# Substitutions in a nanobody modelled against a Fluviicoccus protein

The target is the surface-adhesin protein E-like domain-containing protein of Fluviicoccus.

Target sequence: MRILPLALLAALPLLAHAETWSPAASRDGDTWTVDTDSIKSLTVAGKTVKQVSVRAKYKEITEDLGRQYNEVQTTDIYDCAGNTSATREEKQSLSGKPVHSRTTPDDQLEYIDIFPNTASADIAKVVCGK

Starting nanobody (VHH) binder, numbered sequentially: QVQLVESGGGLVQAGGSLRLSCAASGFTFSDILMAWYRQAPGKEREWVAAIRWSDGKTRYADSVKGRFTISRDNAKNTVYLQMNSLKPEDTAVYYCNVRDLGSGPGKPRYWGQGTQVTVSA

Structure prediction before any mutation:
């Protein structure tokens, strides 16, 4: 007759930080994965949008503004109703080593139309349920 | 190889106007986004305006709406930025870029060398 020691599910805070990285796009040897647990609705500049974390890995080393990188993690904003997306945060890495990071203020976000047959369209299928 | 050449920068008094040009070549993308960015000393490069090549759809940063107009000339592979009602805070190096719309988040934009715009009080 004994109560077993509680394996406290107070470790349930793990679920608040859970990440589920799922493949979303693969084009010309480059890959994008989406953290499906990061998808959340929020309001940005009066729009209801979805935010998502995305990882890109490139087949070749890429150069932008004098910085070399082959991996990027982004925080992206999807306006599913307007069929546009923007990048709020960008973290560049070269083979696991951080190179540069940038966060864009909401009033400077560049919303880009999502075209069919693009990596952004593939990601939008995951984020927006298309 | 992608080449972008900006021109039309210069010194102008507050309230004045300038027109920037960006001639583009060397890409075979099915559709592209061309954009203007600017960078003031000690600051990150910030987006100003964009135009989609296929249909001419435009977008603007809030700080420039109503003062700046982006446009294109398909025959010349050139994008323009008409800047009116210029303010000293518009002083920056202005960069043109192109992005392949088939690329995903985090892919690089292809950049020009920039053109200086200086707005005096």
């Amino acid at each position: 007759m004994r109560i077993l020691p509680l394996a406290l599910l107070a470790a349930l805070p793990l679920l608040a930080h859970a990440e589920t990285w799922s493949p979303a796009a693969s084009r010309d040897g480059d890959t994008w994965t989406v953290d499906t647990d990061s998808i959340k609705s929020l309001t940005v500049a009066g729009k209801t949008v979805k935010q998502v974390s995305v990882r890109a890995k490139y087949k070749e080393i890429t150069e932008d503004l004098g910085r070399q990188y082959n991996e990027v993690q982004t925080t992206d904003i999807y306006d599913c109703a307007g069929n546009t997306s923007a990048t709020r945060e960008e973290k560049q890495s070269l083979s696991g080593k951080p190179v540069h990071s940038r966060t864009t203020p909401d009033d400077q976000l560049e919303y880009i139309d999502i075209f069919p047959n693009t990596a952004s369209a593939d990601i939008a299928k995951v984020v927006c349920g298309k | 190889q992608v080449q972008l050449v900006e021109s039309g920068g210069g010194l102008v008094q507050a309230g004045g106007s300038l027109r920037l040009s960006c001639a583009a070549s060397g890409f075979t993308f099915s559709d592209i986004l061309m954009a203007w960015y600017r960078q003031a000393p000690g600051k990150e490069r910030e987006w100003v305006a964009a135009i989609r090549w296929s249909d001419g759809k435009t977008r603007y940063a809030d700080s420039v709406k109503g003062r700046f107009t982006i446009s294109r000339d398909n025959a010349k592979n050139t994008v323009y930025l008409q800047m009116n009602s210029l303010k000293p805070e518009d002083t920056a190096v202005y960069y043109c870029n192109v992005r392949d719309l088939g690329s995903g988040p985090g892919k690089p934009r292809y950049w020009g060398q920039g053109t200086q715009v200086t707005v005096s009080a």

All structures and binding outcomes here are computed, and none is measured experimentally.

## Variant 1

With L33V and P105S in the starting binder, predicted affinity is lower. Originally, L33 rests against target I112, while P105 in CDR3 contacts target W32, D76 and I123. Both substitutions remove nonpolar surface and may loosen this packing, but the variant cannot be placed reliably.

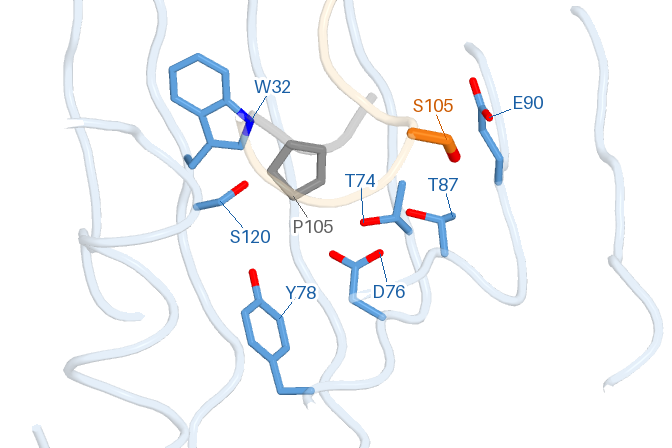
P105S near target W32, D76 and T87, overlaid on the earlier pose, with the old side chain gray, the new one orange and target residues blue. The close-ups each come from a single predicted structure, whose polar contacts are dashed; the text goes by what most predictions agree on, which may be fewer bonds.

## Variant 2

The pair L101W and P108E is disfavored by the calculation. Binder L101 normally meets target F115, and P108 meets target T62. The new pose is uncertain, so crowding by tryptophan and repulsion between glutamate and the acidic target surface are only possibilities.

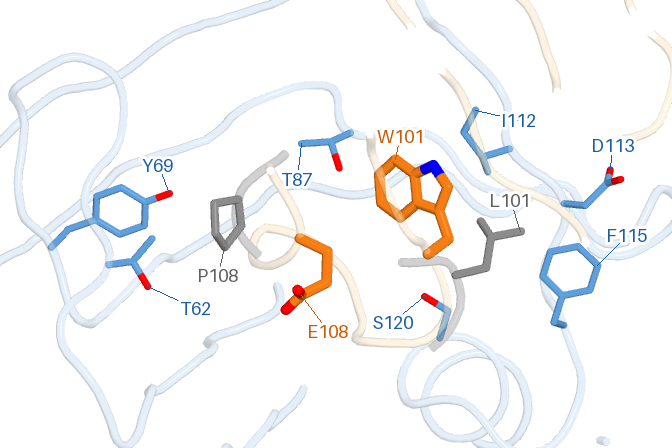
L101W and P108E with target T62, I112 and F115.

## Variant 3

G102N leaves predicted affinity about the same and is not retained. Glycine and asparagine both merely graze target T118 and A119, suggesting that the amide finds no useful partner. Binder W111 loses its packing against target L65 without evident net cost.

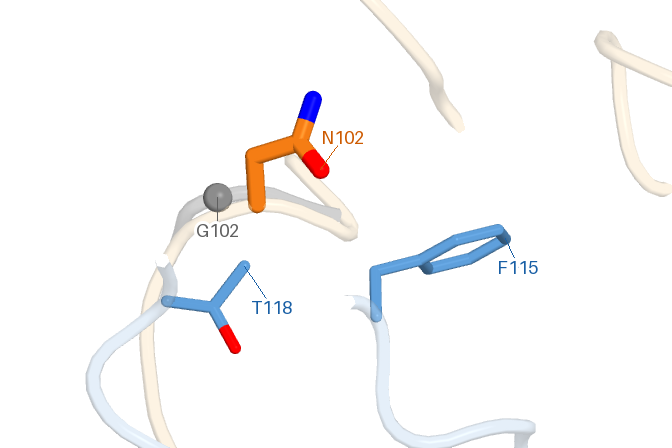
G102N beside target F115 and T118.

## Variant 4

Combining L33K, R59Y, G104Y and P105L lowers predicted affinity. Binder R59 had formed a salt bridge with target D113, which tyrosine cannot reproduce, and L33K places a charge where leucine met nonpolar target I112. The CDR3 substitutions add bulk near target W32. No dependable pose emerges, and the effects cannot be separated.

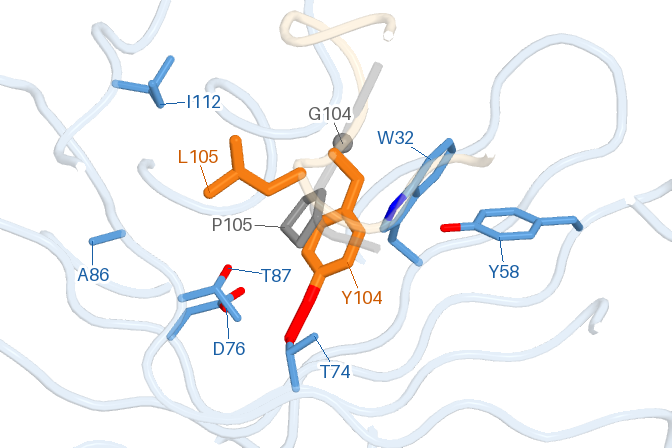
P105L and G104Y with target W32, Y58 and D76.

## Variant 5

For A35Y, S103Q, P105I and P108Q together, predicted affinity is lower. Small binder residues near target E110 and A119 become larger, and the prolines against target W32 and T62 disappear. Crowding or a more flexible CDR3 could be responsible, although the new contacts are unresolved.

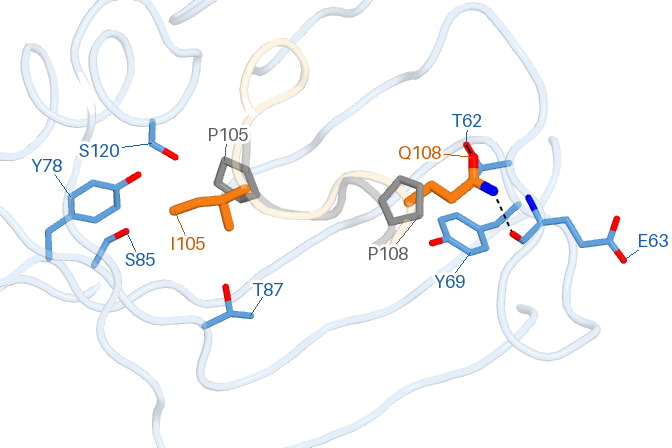
P105I and P108Q with target T62, Y69 and T87.

## Variant 6

G102R with G106Q is strongly favored by the calculation and becomes the working design. Binder G106 offered only a backbone hydrogen bond to target Y58. Q106 keeps it, adds another to target Y69, packs against target V72 and T74, and hydrogen-bonds to target T87. Binder R102 only brushes target T118. Glutamine's reach onto the target's strands plausibly outweighs some lost packing by binder P105 and K107, though this variant does not separate the two substitutions.

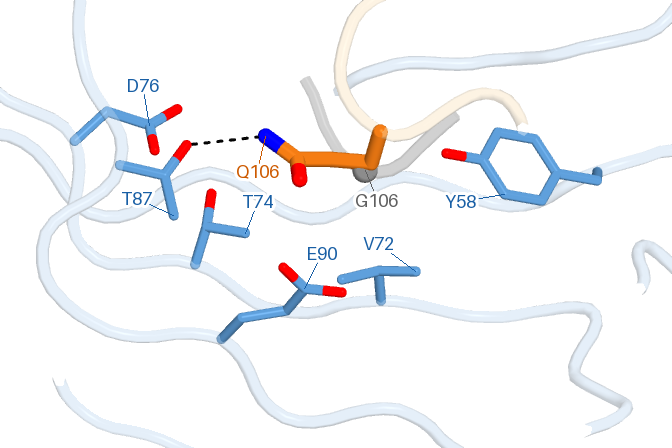
G106Q with target Y58, V72, T74 and T87.

## Variant 7

Adding R102T and R109Y to the working design makes predicted affinity much lower. The binder arginines had made only glancing contact, R102 with target T118 and R109 with target D64 and E110, and no reliable pose results. The contacts do not explain so large a loss, although removing positive charge near an acidic surface might.

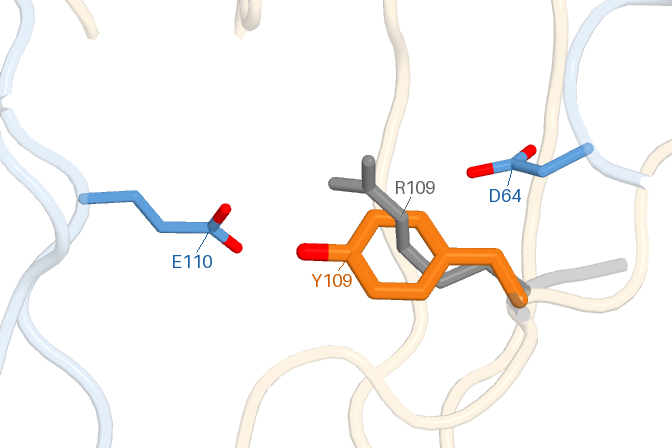
R109Y near target D64 and E110.

## Variant 8

The calculation disfavors L101F with R102S. Binder F101 retains leucine's contact with target F115 and also reaches target I112, while S102 gives up the faint contact with target T118. These changes offer no clear explanation, but the loss of arginine's charge is again a candidate.

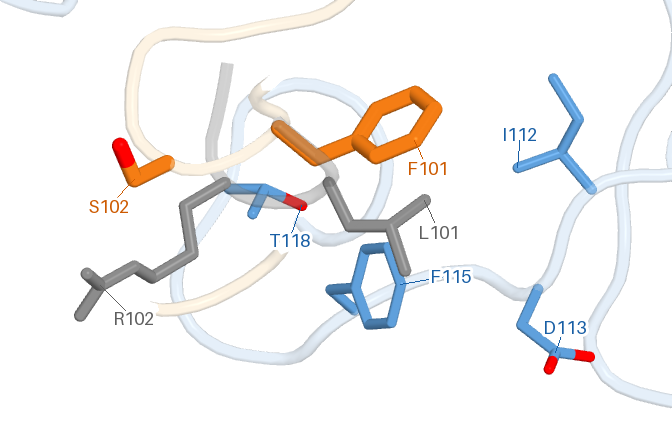
L101F and R102S with target I112, F115 and T118.

## Variant 9

R52D, L101Y, P105A and P108S together give much lower predicted affinity. The binder shifts, and none of the new residues holds a stable contact. The salt bridge from R52 to target D113 disappears, as does these positions' packing against target F115, W32 and T62. Repulsion between the new aspartate and target D113 may contribute.

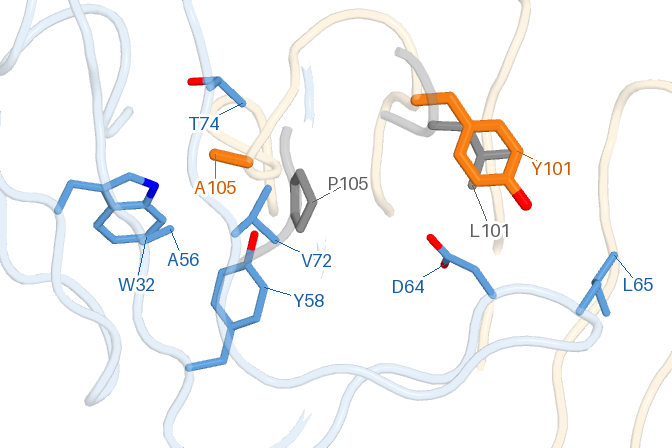
P105A and L101Y with target W32, Y58 and L65, the old binder overlaid on the new pose.

## Variant 10

L33F alone is strongly disfavored by the calculation. Leucine in CDR1 lies against target I112, whereas phenylalanine lies against target D113. The larger ring seems to trade a well-matched aliphatic contact for a charged neighbour, and new hydrogen bonds from binder Q106 to target T74 and D76 do not compensate.

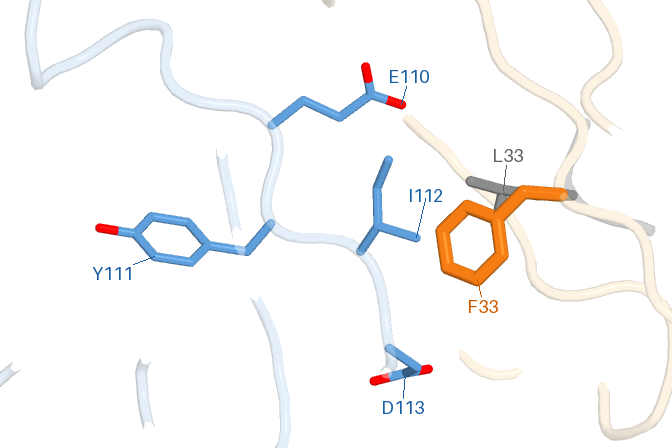
L33F beside target I112 and D113.

## Variant 11

With R52F, K57A, R99K and R109N, predicted affinity is much lower. Binder positions 52 and 57 in CDR2 lose their salt bridges to target D113, and the pose moves. F52 lies against target F115 and T118, and K99 pairs with target E110, while N109 has no lasting partner. Reduced charge complementarity is a plausible cause, though no single substitution can be blamed.

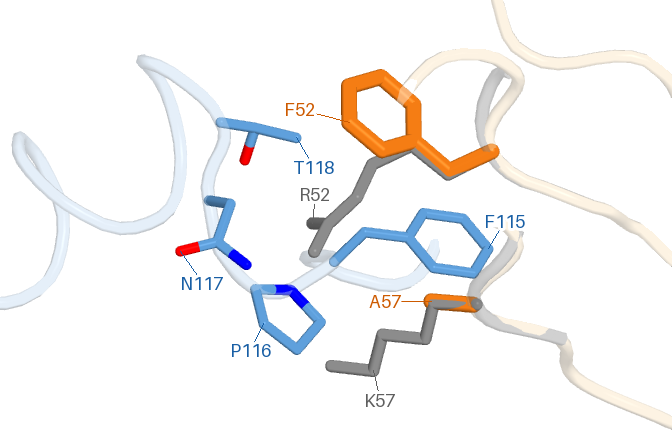
R52F and K57A near target F115 and T118, the old binder overlaid on the new pose.

## Variant 12

The reversion Q106G lowers predicted affinity. Backbone hydrogen bonds to target Y58 and Y69 survive, but the packing against target V72 and T74 and the hydrogen bond to target T87 vanish. This isolates a contribution from the glutamine side chain, which stays in the working design.

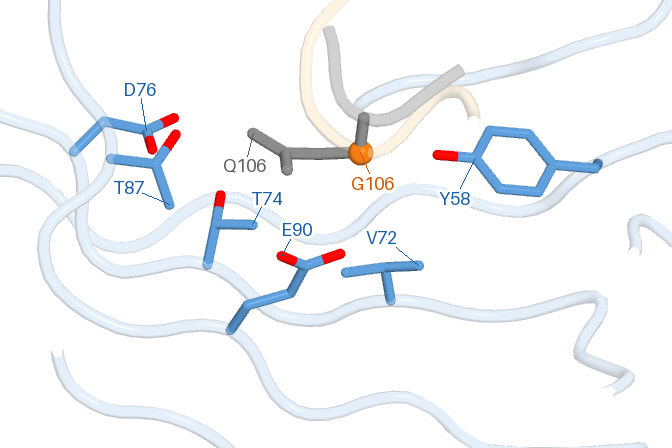
Q106G with target V72, T74 and T87.

## Variant 13

G104D raises predicted affinity and joins the working design. Glycine scarcely reached target W32 and A119, whereas aspartate both packs against and hydrogen-bonds to target W32 and Y58. Their indole NH and phenolic hydroxyl can donate to a carboxylate, which may explain why a negative charge suits this spot on an otherwise acidic surface.

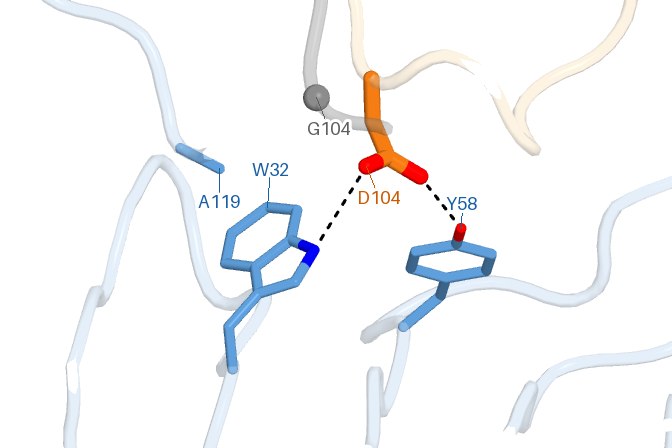
G104D with target W32, Y58 and A119.

## Variant 14

Predicted affinity is much lower with K107Y. Lysine forms a salt bridge with target D30 and lies along target Y58, while tyrosine settles against target Y69 and V72 instead. Distant contacts also lapse, including that of binder D31 with target F115. The charge pair probably helps hold CDR3 in position.

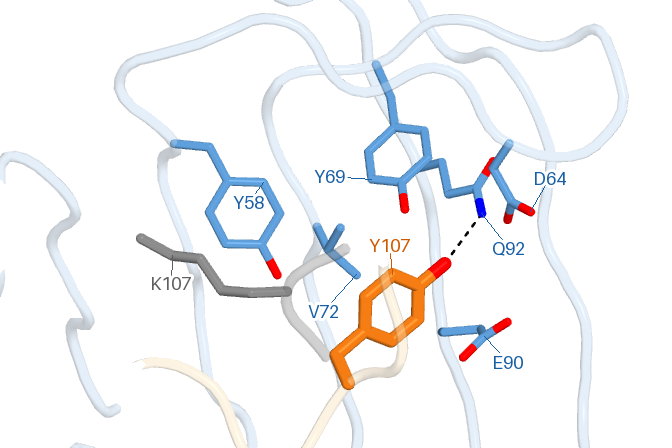
K107Y with target Y58, Y69 and V72, the old binder overlaid on the new pose.

## Variant 15

The set R52N, Q106Y, K107R and P108H is favored by the calculation, and all four enter the working design. Binder Y106 extends glutamine's packing to target A56 and D76, and hydrogen-bonds to D76 in place of T87. R107 preserves the salt bridge to target D30 and also contacts target T62, which H108 touches far less than proline did. N52 replaces the salt bridge to target D113 with a hydrogen bond, and binder R109 gains a salt bridge to target E90. Broader coverage of the strands by tyrosine may drive the gain, but its share is not isolated.

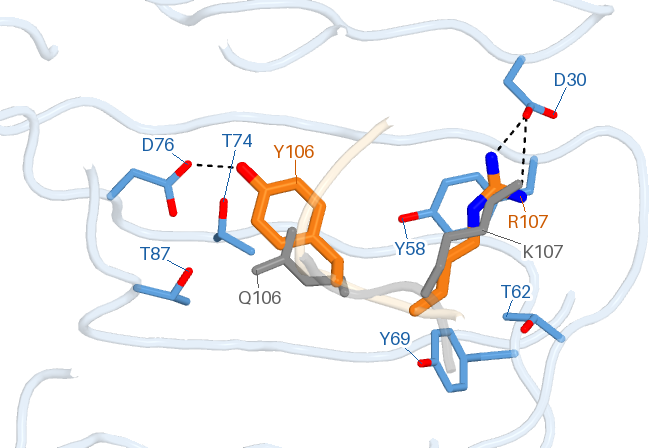
Q106Y and K107R with target D30, Y58, T74 and D76.

## Variant 16

R102P, S103Y, Y106G and R107K are, as a group, strongly disfavored by the calculation. Binder G106 keeps only the backbone hydrogen bond to target Y69. S103 had contacted target W32 and the backbone of target A119, whereas Y103 meets target I112, and binder D104 loses its hydrogen bond to W32. Because K107 retains arginine's partners and P102 rests on target T118, positions 103 and 106 are the likelier causes.

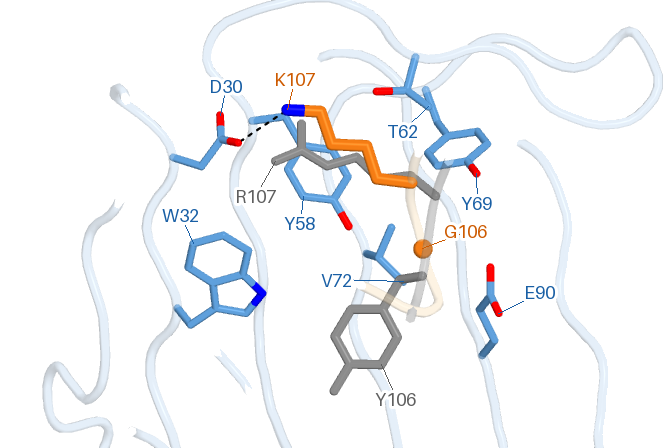
Y106G and R107K with target D30, Y58, Y69 and V72.

## Variant 17

R99E gives much lower predicted affinity. In the working design, R99 forms a salt bridge with target E110 and leans on target I112. The variant has no trustworthy pose, but glutamate would be expected to turn that attraction into repulsion.

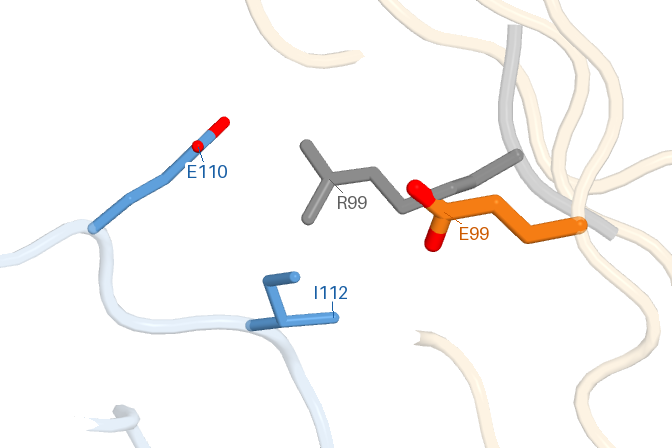
R99E beside target E110 and I112.

## Final design and target preferences

Variant 15 is the best design overall, with a confidently modelled interface and much higher predicted affinity than the start. Relative to the starting binder, it carries R52N, G102R, G104D, G106Y, K107R and P108H.

Final sequence: QVQLVESGGGLVQAGGSLRLSCAASGFTFSDILMAWYRQAPGKEREWVAAINWSDGKTRYADSVKGRFTISRDNAKNTVYLQMNSLKPEDTAVYYCNVRDLRSDPYRHRYWGQGTQVTVSA

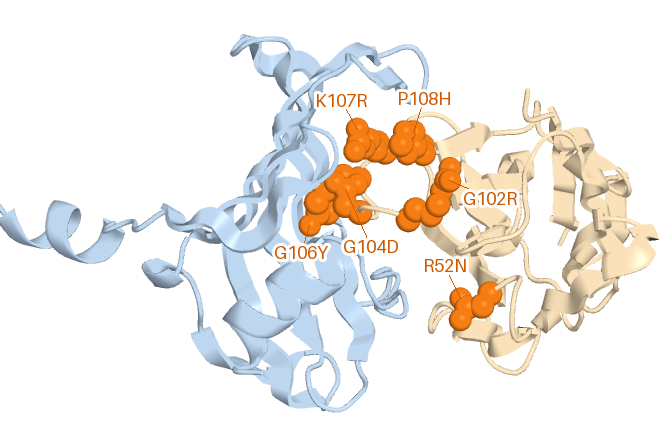
The final complex, with the target pale blue, the binder pale orange and side chains differing from the start as orange spheres.

The predictions favor a CDR3 that reaches the target's strands with side chains able both to pack and to hydrogen-bond: aspartate at 104 against target W32 and Y58, and glutamine or tyrosine at 106 over target V72 and T74. They also favor positive charge opposite the target's acids, most clearly R99 at target E110 and lysine or arginine at 107 facing target D30. Support for binder K57 and R59 at target D113, R109 at target D64 and E90, and binder R102 comes only from combined substitutions. Binder L33 and L101 cover the nonpolar patch at target I112 and F115, while framework residues Y37, R45, W47 and W111 supply further contacts that remain untested.

The calculations argue against an aromatic ring at binder 33 or 107, glycine at 106 and charge reversal at 99. Every variant replacing P105 is also disfavored, though always alongside other substitutions.